Scientist: The target is cgi121, an EKC/KEOPS complex subunit from Schizosaccharomyces pombe: MILPLFPETQVHVFVYENVSNCAAIHEQLISQNPIYDYAFLDAATILYKKQVYSAIIRALEDRRDEQMKTKTIHSEVILSLSPKTEISSAFRQFSMTKKSKNIVVVKIDSKLTEEEEFERLDKLVEGNRVEFSDEELQKLIDFKVLKKNYKLDPSTLENPLASILSSIALRGYS

The starting binder is a nanobody: QVQLVESGGGLVQAGGSLRLSCAASGFTFSDHHMAWFRRAPGKEREFVAAIAATGKWTFYTDSVKGRFTISRDHAKNTVSLQMNSLRPEDTAVYYCAATWAMENYTERAYEHWGQGTRVTVSA

Predicted starting complex, target first:
Amino acid sequence: MILPLFPETQVHVFVYENVSNCAAIHEQLISQNPIYDYAFLDAATILYKKQVYSAIIRALEDRRDEQMKTKTIHSEVILSLSPKTEISSAFRQFSMTKKSKNIVVVKIDSKLTEEEEFERLDKLVEGNRVEFSDEELQKLIDFKVLKKNYKLDPSTLENPLASILSSIALRGYS
Amino acid sequence: QVQLVESGGGLVQAGGSLRLSCAASGFTFSDHHMAWFRRAPGKEREFVAAIAATGKWTFYTDSVKGRFTISRDHAKNTVSLQMNSLRPEDTAVYYCAATWAMENYTERAYEHWGQGTRVTVSA
């Protein structure tokens, strides 16, 4: 998939449920194995497709403007999901952990078609691929975590998407 | 309360050796990556070495590779930096740092810091 504002940047997003090997994937990320060069997110923190796309767009804008805070574009996506600027907090809140069960996987700067990237990723992830859709994400979300991460209250529950997207867009100004 | 306490700094002649130690408390040591950073006079703090939470992986900046060795002791909750073949350019305050994040080289990814221990390498 190509974002209109970044026509030379191919992006793929995958969702897996019931992942049995998050601990093994986490070890490979620690080792900085280039085969695992993706953003691995905990699906319990992701409710909307637009939440993920907004974080990707923010990361790509910061890369374009030479304002990145992290070393890689994939770690910048993880940071960009957070309403705060602290890298460690963002990873703690949104990154896949050894205990995660469902994940969202982002590949930026892909040289592969979606099907080709999936075939590569599917060798790494022991779980069931589901559609990247608001319907599937709603089944995997932890609303208690979502409310905490974005400080949602009763007034924002009528339109949680707008509040979440504003938090991503306004990071660093509040 | 999280604490990282460095020790082992001092004055040493070029070509000599020092061993830095960092005692960690107040967090789950086995879940954290540990690193050493250093700040030379008039310079920004820079990455020196890191060791993964499991101890299986180590990373070094190029200028210290082959001379410095990072290690960790999970029983004592310590991380160490063995520094051999020291050069005047290694003169700096050395900081122990800890993070849960995967971003080993970026100073901003480290959430816990020690106060530092001074190393001076004389010609």

Where is the site?

Colleague: It spans target helices around His26 to Ser31, Ser75, and Ile87 to Arg92, plus neighbouring loops. Numbering is sequential along each chain, with no antibody scheme. Every structure and outcome here is computed, and none is confirmed by experiment.

Scientist: For the first trial, would you estimate that p.Arg108Val, in CDR3, strengthens, weakens or preserves binding?

Colleague: It probably weakens it, by this estimate. A long, positive side chain becomes short and hydrophobic, but neither version docks convincingly, so contacts cannot say why. The start remains the parent sequence, the best so far, on which each trial builds.

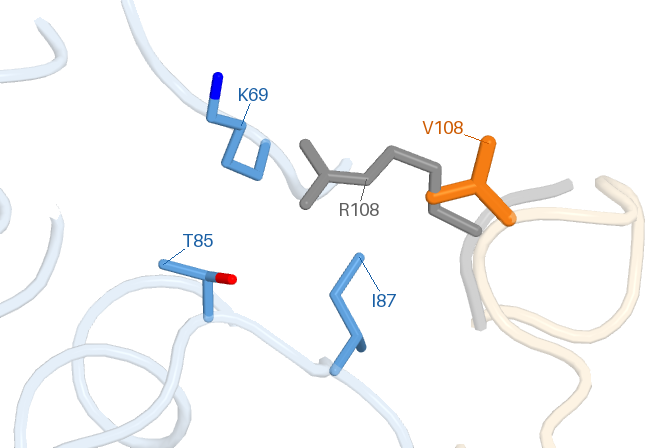
Close-up of p.Arg108Val, with the old side chain gray, the new one orange, and target Lys69, Thr85 and Ile87 blue. The close-ups each come from a single predicted structure, whose polar contacts are dashed; the discussion ignores those that don't recur across predictions.

Scientist: Is p.Glu103Asp, also in CDR3, an improvement or a regression?

Colleague: Probably a regression in predicted binding, so it is dropped. The negative charge stays on a shorter side chain. Again, neither version has a reliable placement to interpret.

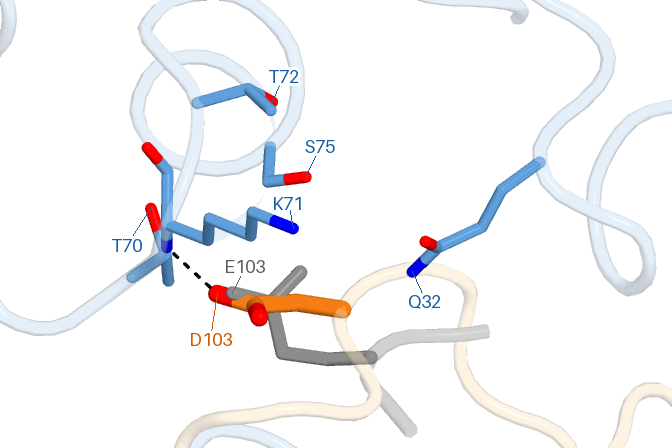
Close-up of p.Glu103Asp with target Gln32, Thr70, Lys71, Thr72 and Ser75.

Scientist: Does p.Ala53Tyr, in CDR2, make a tighter or a looser binder?

Colleague: Tighter, as modelled, and it joins the parent sequence. The nanobody now takes a definite position, with its Tyr53 against target His26 and Ile30. The ring plausibly covers helix surface that alanine's methyl group cannot reach.

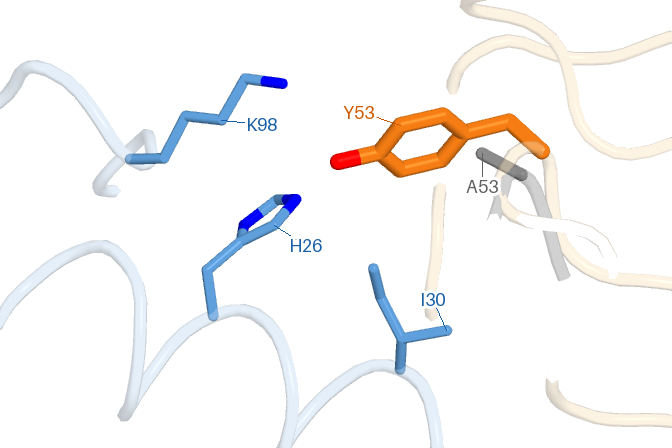
Close-up of p.Ala53Tyr with target His26, Ile30 and Lys98.

Scientist: Does p.Met102Ile, in CDR3, hurt binding?

Colleague: No, predicted binding is essentially unchanged. Methionine touches target Ile30, whereas isoleucine touches target Leu29 and Phe91. Binder Tyr53 gains a hydrogen bond to target Lys98 and binder Glu103 meets target Ile87, but binder Lys56 loses its salt bridge to target Glu27. These exchanges seem to cancel, and methionine stays.

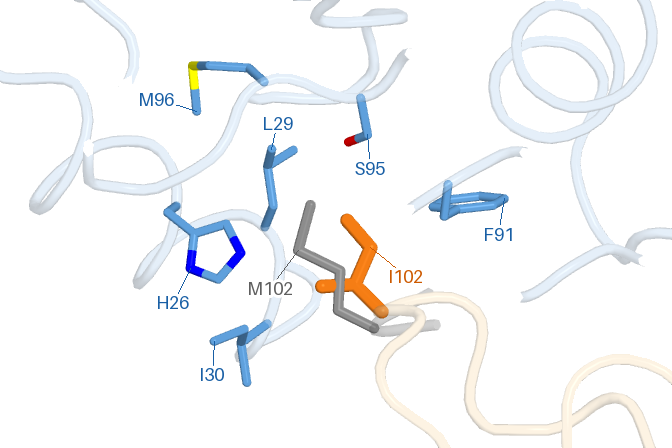
Close-up of p.Met102Ile with target residues including Leu29, Ile30 and Phe91.

Scientist: What is your estimate for p.Glu103Met: stronger, weaker or preserved binding?

Colleague: Much weaker, by this estimate. In the parent sequence, Glu103 hydrogen-bonds to target Ser75 and rests against target Phe91. Methionine has similar reach but no carboxylate, and the binder no longer settles reliably. The polar tip appears to matter, and glutamate is kept.

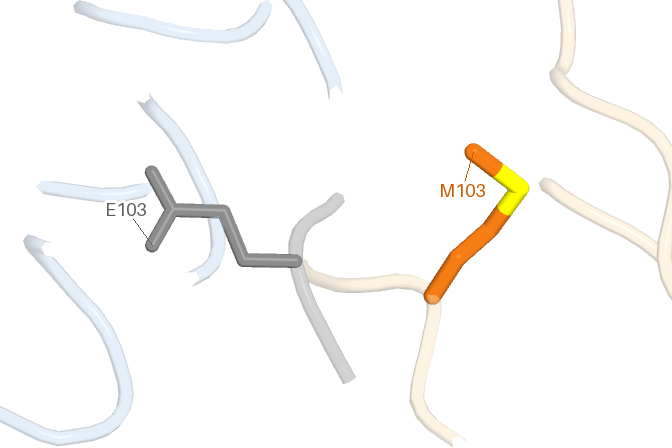
Close-up of p.Glu103Met, with the old binder laid onto the new pose and no target residue near enough to draw.

Scientist: And is p.Glu103Asn an improvement or a regression?

Colleague: A large predicted regression, also discarded. Asparagine can hydrogen-bond, but it is shorter and neutral, and the placement again becomes uncertain. Together with aspartate and methionine, this suggests that engaging target Ser75 takes both glutamate's length and its carboxylate.

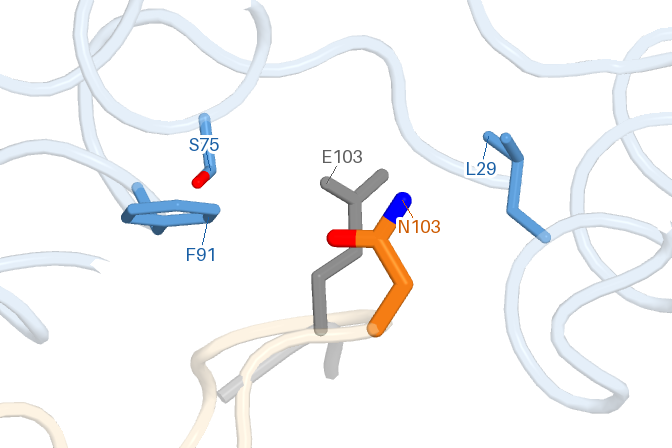
Close-up of p.Glu103Asn with target Leu29, Ser75 and Phe91.

Scientist: Relative to the parent sequence, is p.Met102Trp tighter or looser?

Colleague: Tighter, by prediction, and it is carried forward. Tryptophan keeps methionine's contact with target Ile30 and adds target Leu29 and Phe91, although the salt bridge from binder Lys56 to target Glu27 goes. Where isoleucine traded one part of this hydrophobic patch for another, the broad indole spans both, which may explain the difference.

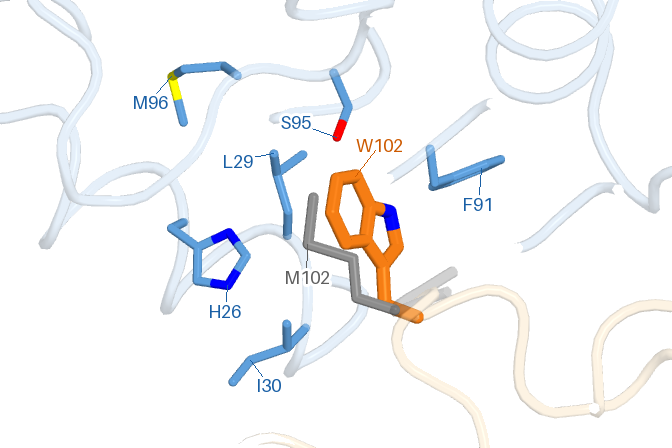
Close-up of p.Met102Trp with target residues including Leu29, Ile30 and Phe91.

Scientist: Does combining p.Trp100Met and p.Asn104Thr in CDR3 hurt binding?

Colleague: Yes, it is expected to hurt badly, and neither is kept. Binder Trp100 lies against target Phe91, Arg92 and Thr97, while binder Asn104 hydrogen-bonds to target Gln32. With the ring and the amide replaced, no dependable complex emerges. This trial cannot apportion the blame.

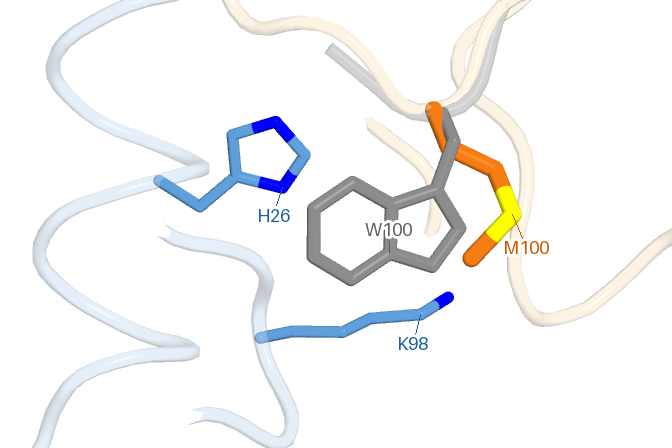
Close-up of p.Trp100Met with target His26 and Lys98, the old binder laid onto the new pose.

Scientist: Do p.Thr99Leu, p.Asn104His and p.Glu111Thr, together in CDR3, strengthen, weaken or preserve binding?

Colleague: They weaken it greatly, by this estimate, so the parent sequence stands. There, Thr99 grazes target Ser88, Asn104 bonds to target Gln32, and Glu111 both hydrogen-bonds to target Ser88 and forms a salt bridge with target Arg92. The variant has no trustworthy placement. Losing that charge pair could be costly, but no mutation is isolated.

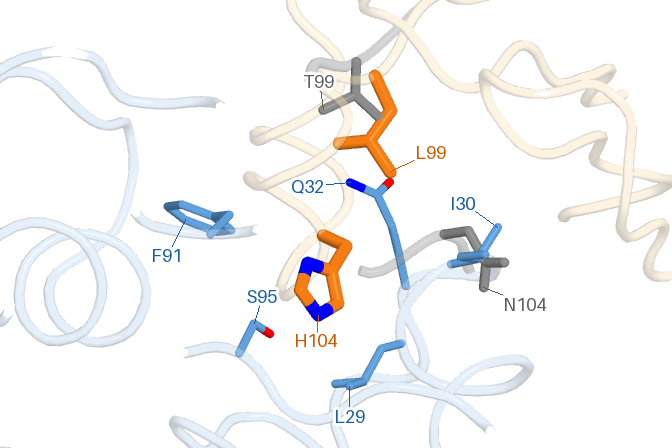
Close-up of p.Asn104His and p.Thr99Leu with target Leu29, Ile30, Gln32, Phe91 and Ser95, the old binder laid onto the new pose.

Scientist: Is p.Ala101Asp, in the same loop, an improvement or a regression?

Colleague: A large regression in computed binding. Binder Ala101 sits against target Phe91, and with aspartate the docking becomes unreliable. A larger, charged group probably fits poorly there, shedding water without finding a polar partner. Alanine stays.

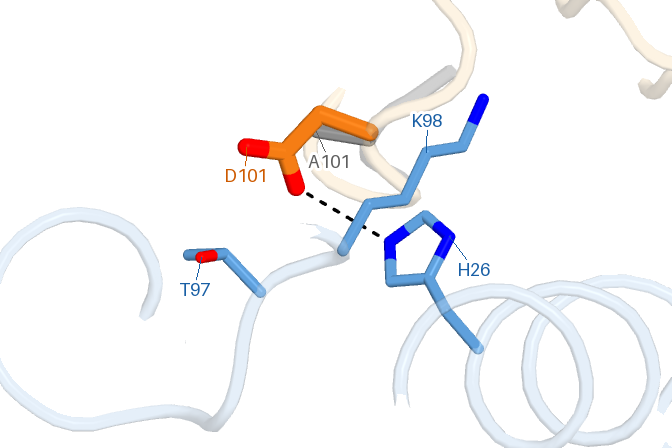
Close-up of p.Ala101Asp with target His26, Thr97 and Lys98, the old binder laid onto the new pose.

Scientist: With p.Trp57Tyr in CDR2, plus p.Trp100Tyr and p.Asn104Tyr, is binding tighter or looser?

Colleague: Much tighter, as modelled, and all three enter the parent sequence. Binder Tyr57 retains tryptophan's packing against target Glu27, Ile30 and Ser31 and adds a hydrogen bond to that glutamate. Binder Tyr100 keeps target Phe91 and Arg92, gives up target Thr97, and bonds through its backbone to target Ser88. Binder Tyr104 exchanges the hydrogen bond to target Gln32 for one to the backbone of target Ile30, and lies against both residues.

Elsewhere, binder Lys56 regains its salt bridge to target Glu27, binder Thr99 hydrogen-bonds to target Ser88, and the backbone of binder Trp102 bonds to target Gln32. Tyrosine's ring and hydroxyl may suit this partly hydrophobic, partly polar surface, but the credit belongs to the set.

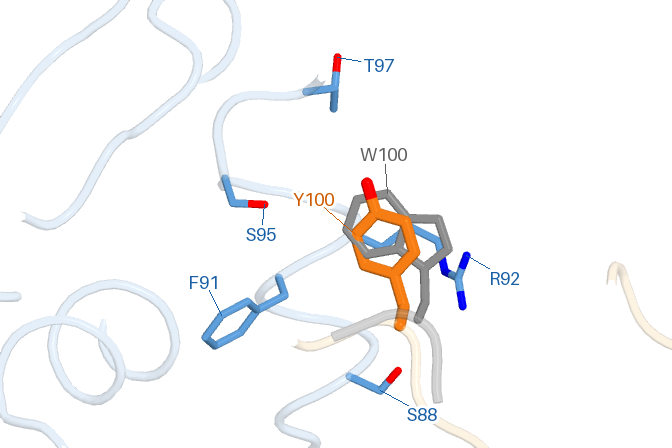
Close-up of p.Trp100Tyr with target Ser88, Phe91, Arg92, Ser95 and Thr97.

Scientist: Does p.Tyr100Asp hurt binding?

Colleague: Yes, severely, according to the prediction, so tyrosine stays. Aspartate forms a salt bridge with target Arg92 but loses the contacts with target Phe91 and Ser88. Binder Trp102 trades target Ile30 and Gln32 for target Ile78 and a hydrogen bond to target Ser95. Binder Tyr53 leaves target His26, while binder Tyr105 gains a bond to target Gln32. The new polar contacts apparently cannot replace the ring's packing.

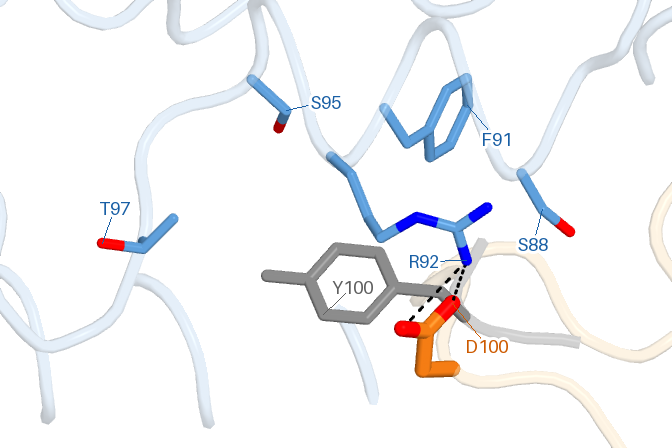
Close-up of p.Tyr100Asp with target Ser88, Phe91, Arg92, Ser95 and Thr97.

Scientist: Would you expect p.Thr99Asn to strengthen, weaken or preserve binding?

Colleague: To weaken it slightly, by this estimate, so threonine is retained. Either residue hydrogen-bonds to target Ser88. With asparagine, the backbone of binder Ala109 also bonds to that serine, but binder Glu111 loses its hold on it, and binder Glu103 leaves target Phe91. The small cost may come from these disturbed neighbours.

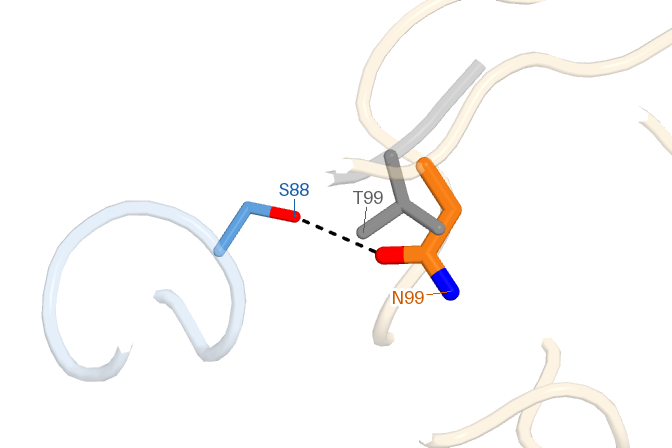
Close-up of p.Thr99Asn with target Ser88.

Scientist: Is p.Ala109Met, in CDR3, an improvement or a regression?

Colleague: A predicted regression, and it is not kept. Alanine touches target Ile87, and methionine also reaches target Thr70 and Phe91. However, binder Glu103 loses its bond to target Ser75 and its contact with target Phe91, bonding instead to the backbone of target Thr72. Binder Tyr105 also comes away from target Lys71. The added bulk seems to displace more useful contacts.

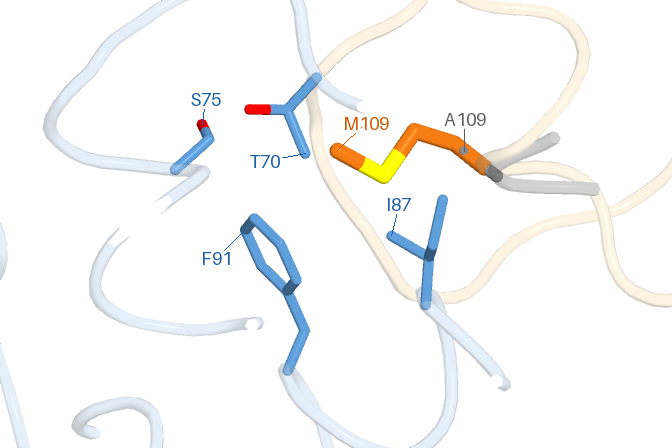
Close-up of p.Ala109Met with target Thr70, Ser75, Ile87 and Phe91.

Scientist: Which design ranks best overall?

Colleague: The one carrying p.Ala53Tyr, p.Trp57Tyr, p.Trp100Tyr, p.Met102Trp and p.Asn104Tyr. Its interface is confidently modelled, and its predicted binding is far better than the start's. Its sequence is: QVQLVESGGGLVQAGGSLRLSCAASGFTFSDHHMAWFRRAPGKEREFVAAIAYTGKYTFYTDSVKGRFTISRDHAKNTVSLQMNSLRPEDTAVYYCAATYAWEYYTERAYEHWGQGTRVTVSA

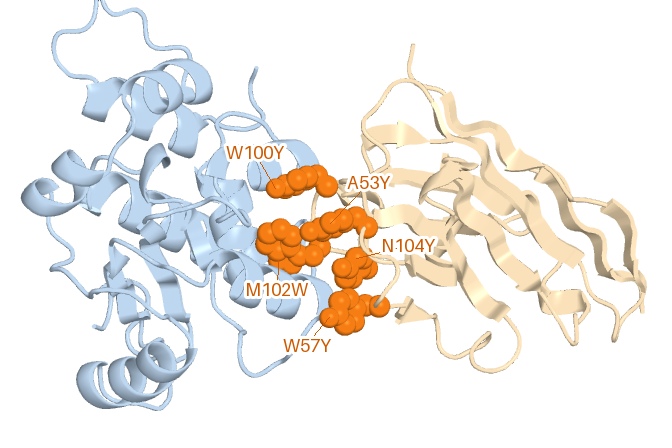
The whole final complex, with the target pale blue, the binder pale orange, and side chains that differ from the start as orange spheres.

Scientist: What does this target want from a binder?

Colleague: The predictions favor aromatic cover around target Ile30 and Phe91. Binder Tyr53 and Trp102 each have individual support, while Tyr57, Tyr100 and Tyr104 are supported as a group. Around them, they favor binder Glu103 reaching target Ser75, small residues at binder positions 101 and 109, and, narrowly, threonine over asparagine at 99. Binder Glu111 pairs with target Arg92, and binder Arg108 contacts target Lys69 and Thr85, though the case for each is less certain.

They disfavor aspartate at binder positions 100 and 101, beside target Phe91, as well as shortening or neutralizing binder Glu103 and adding bulk that pushes it aside.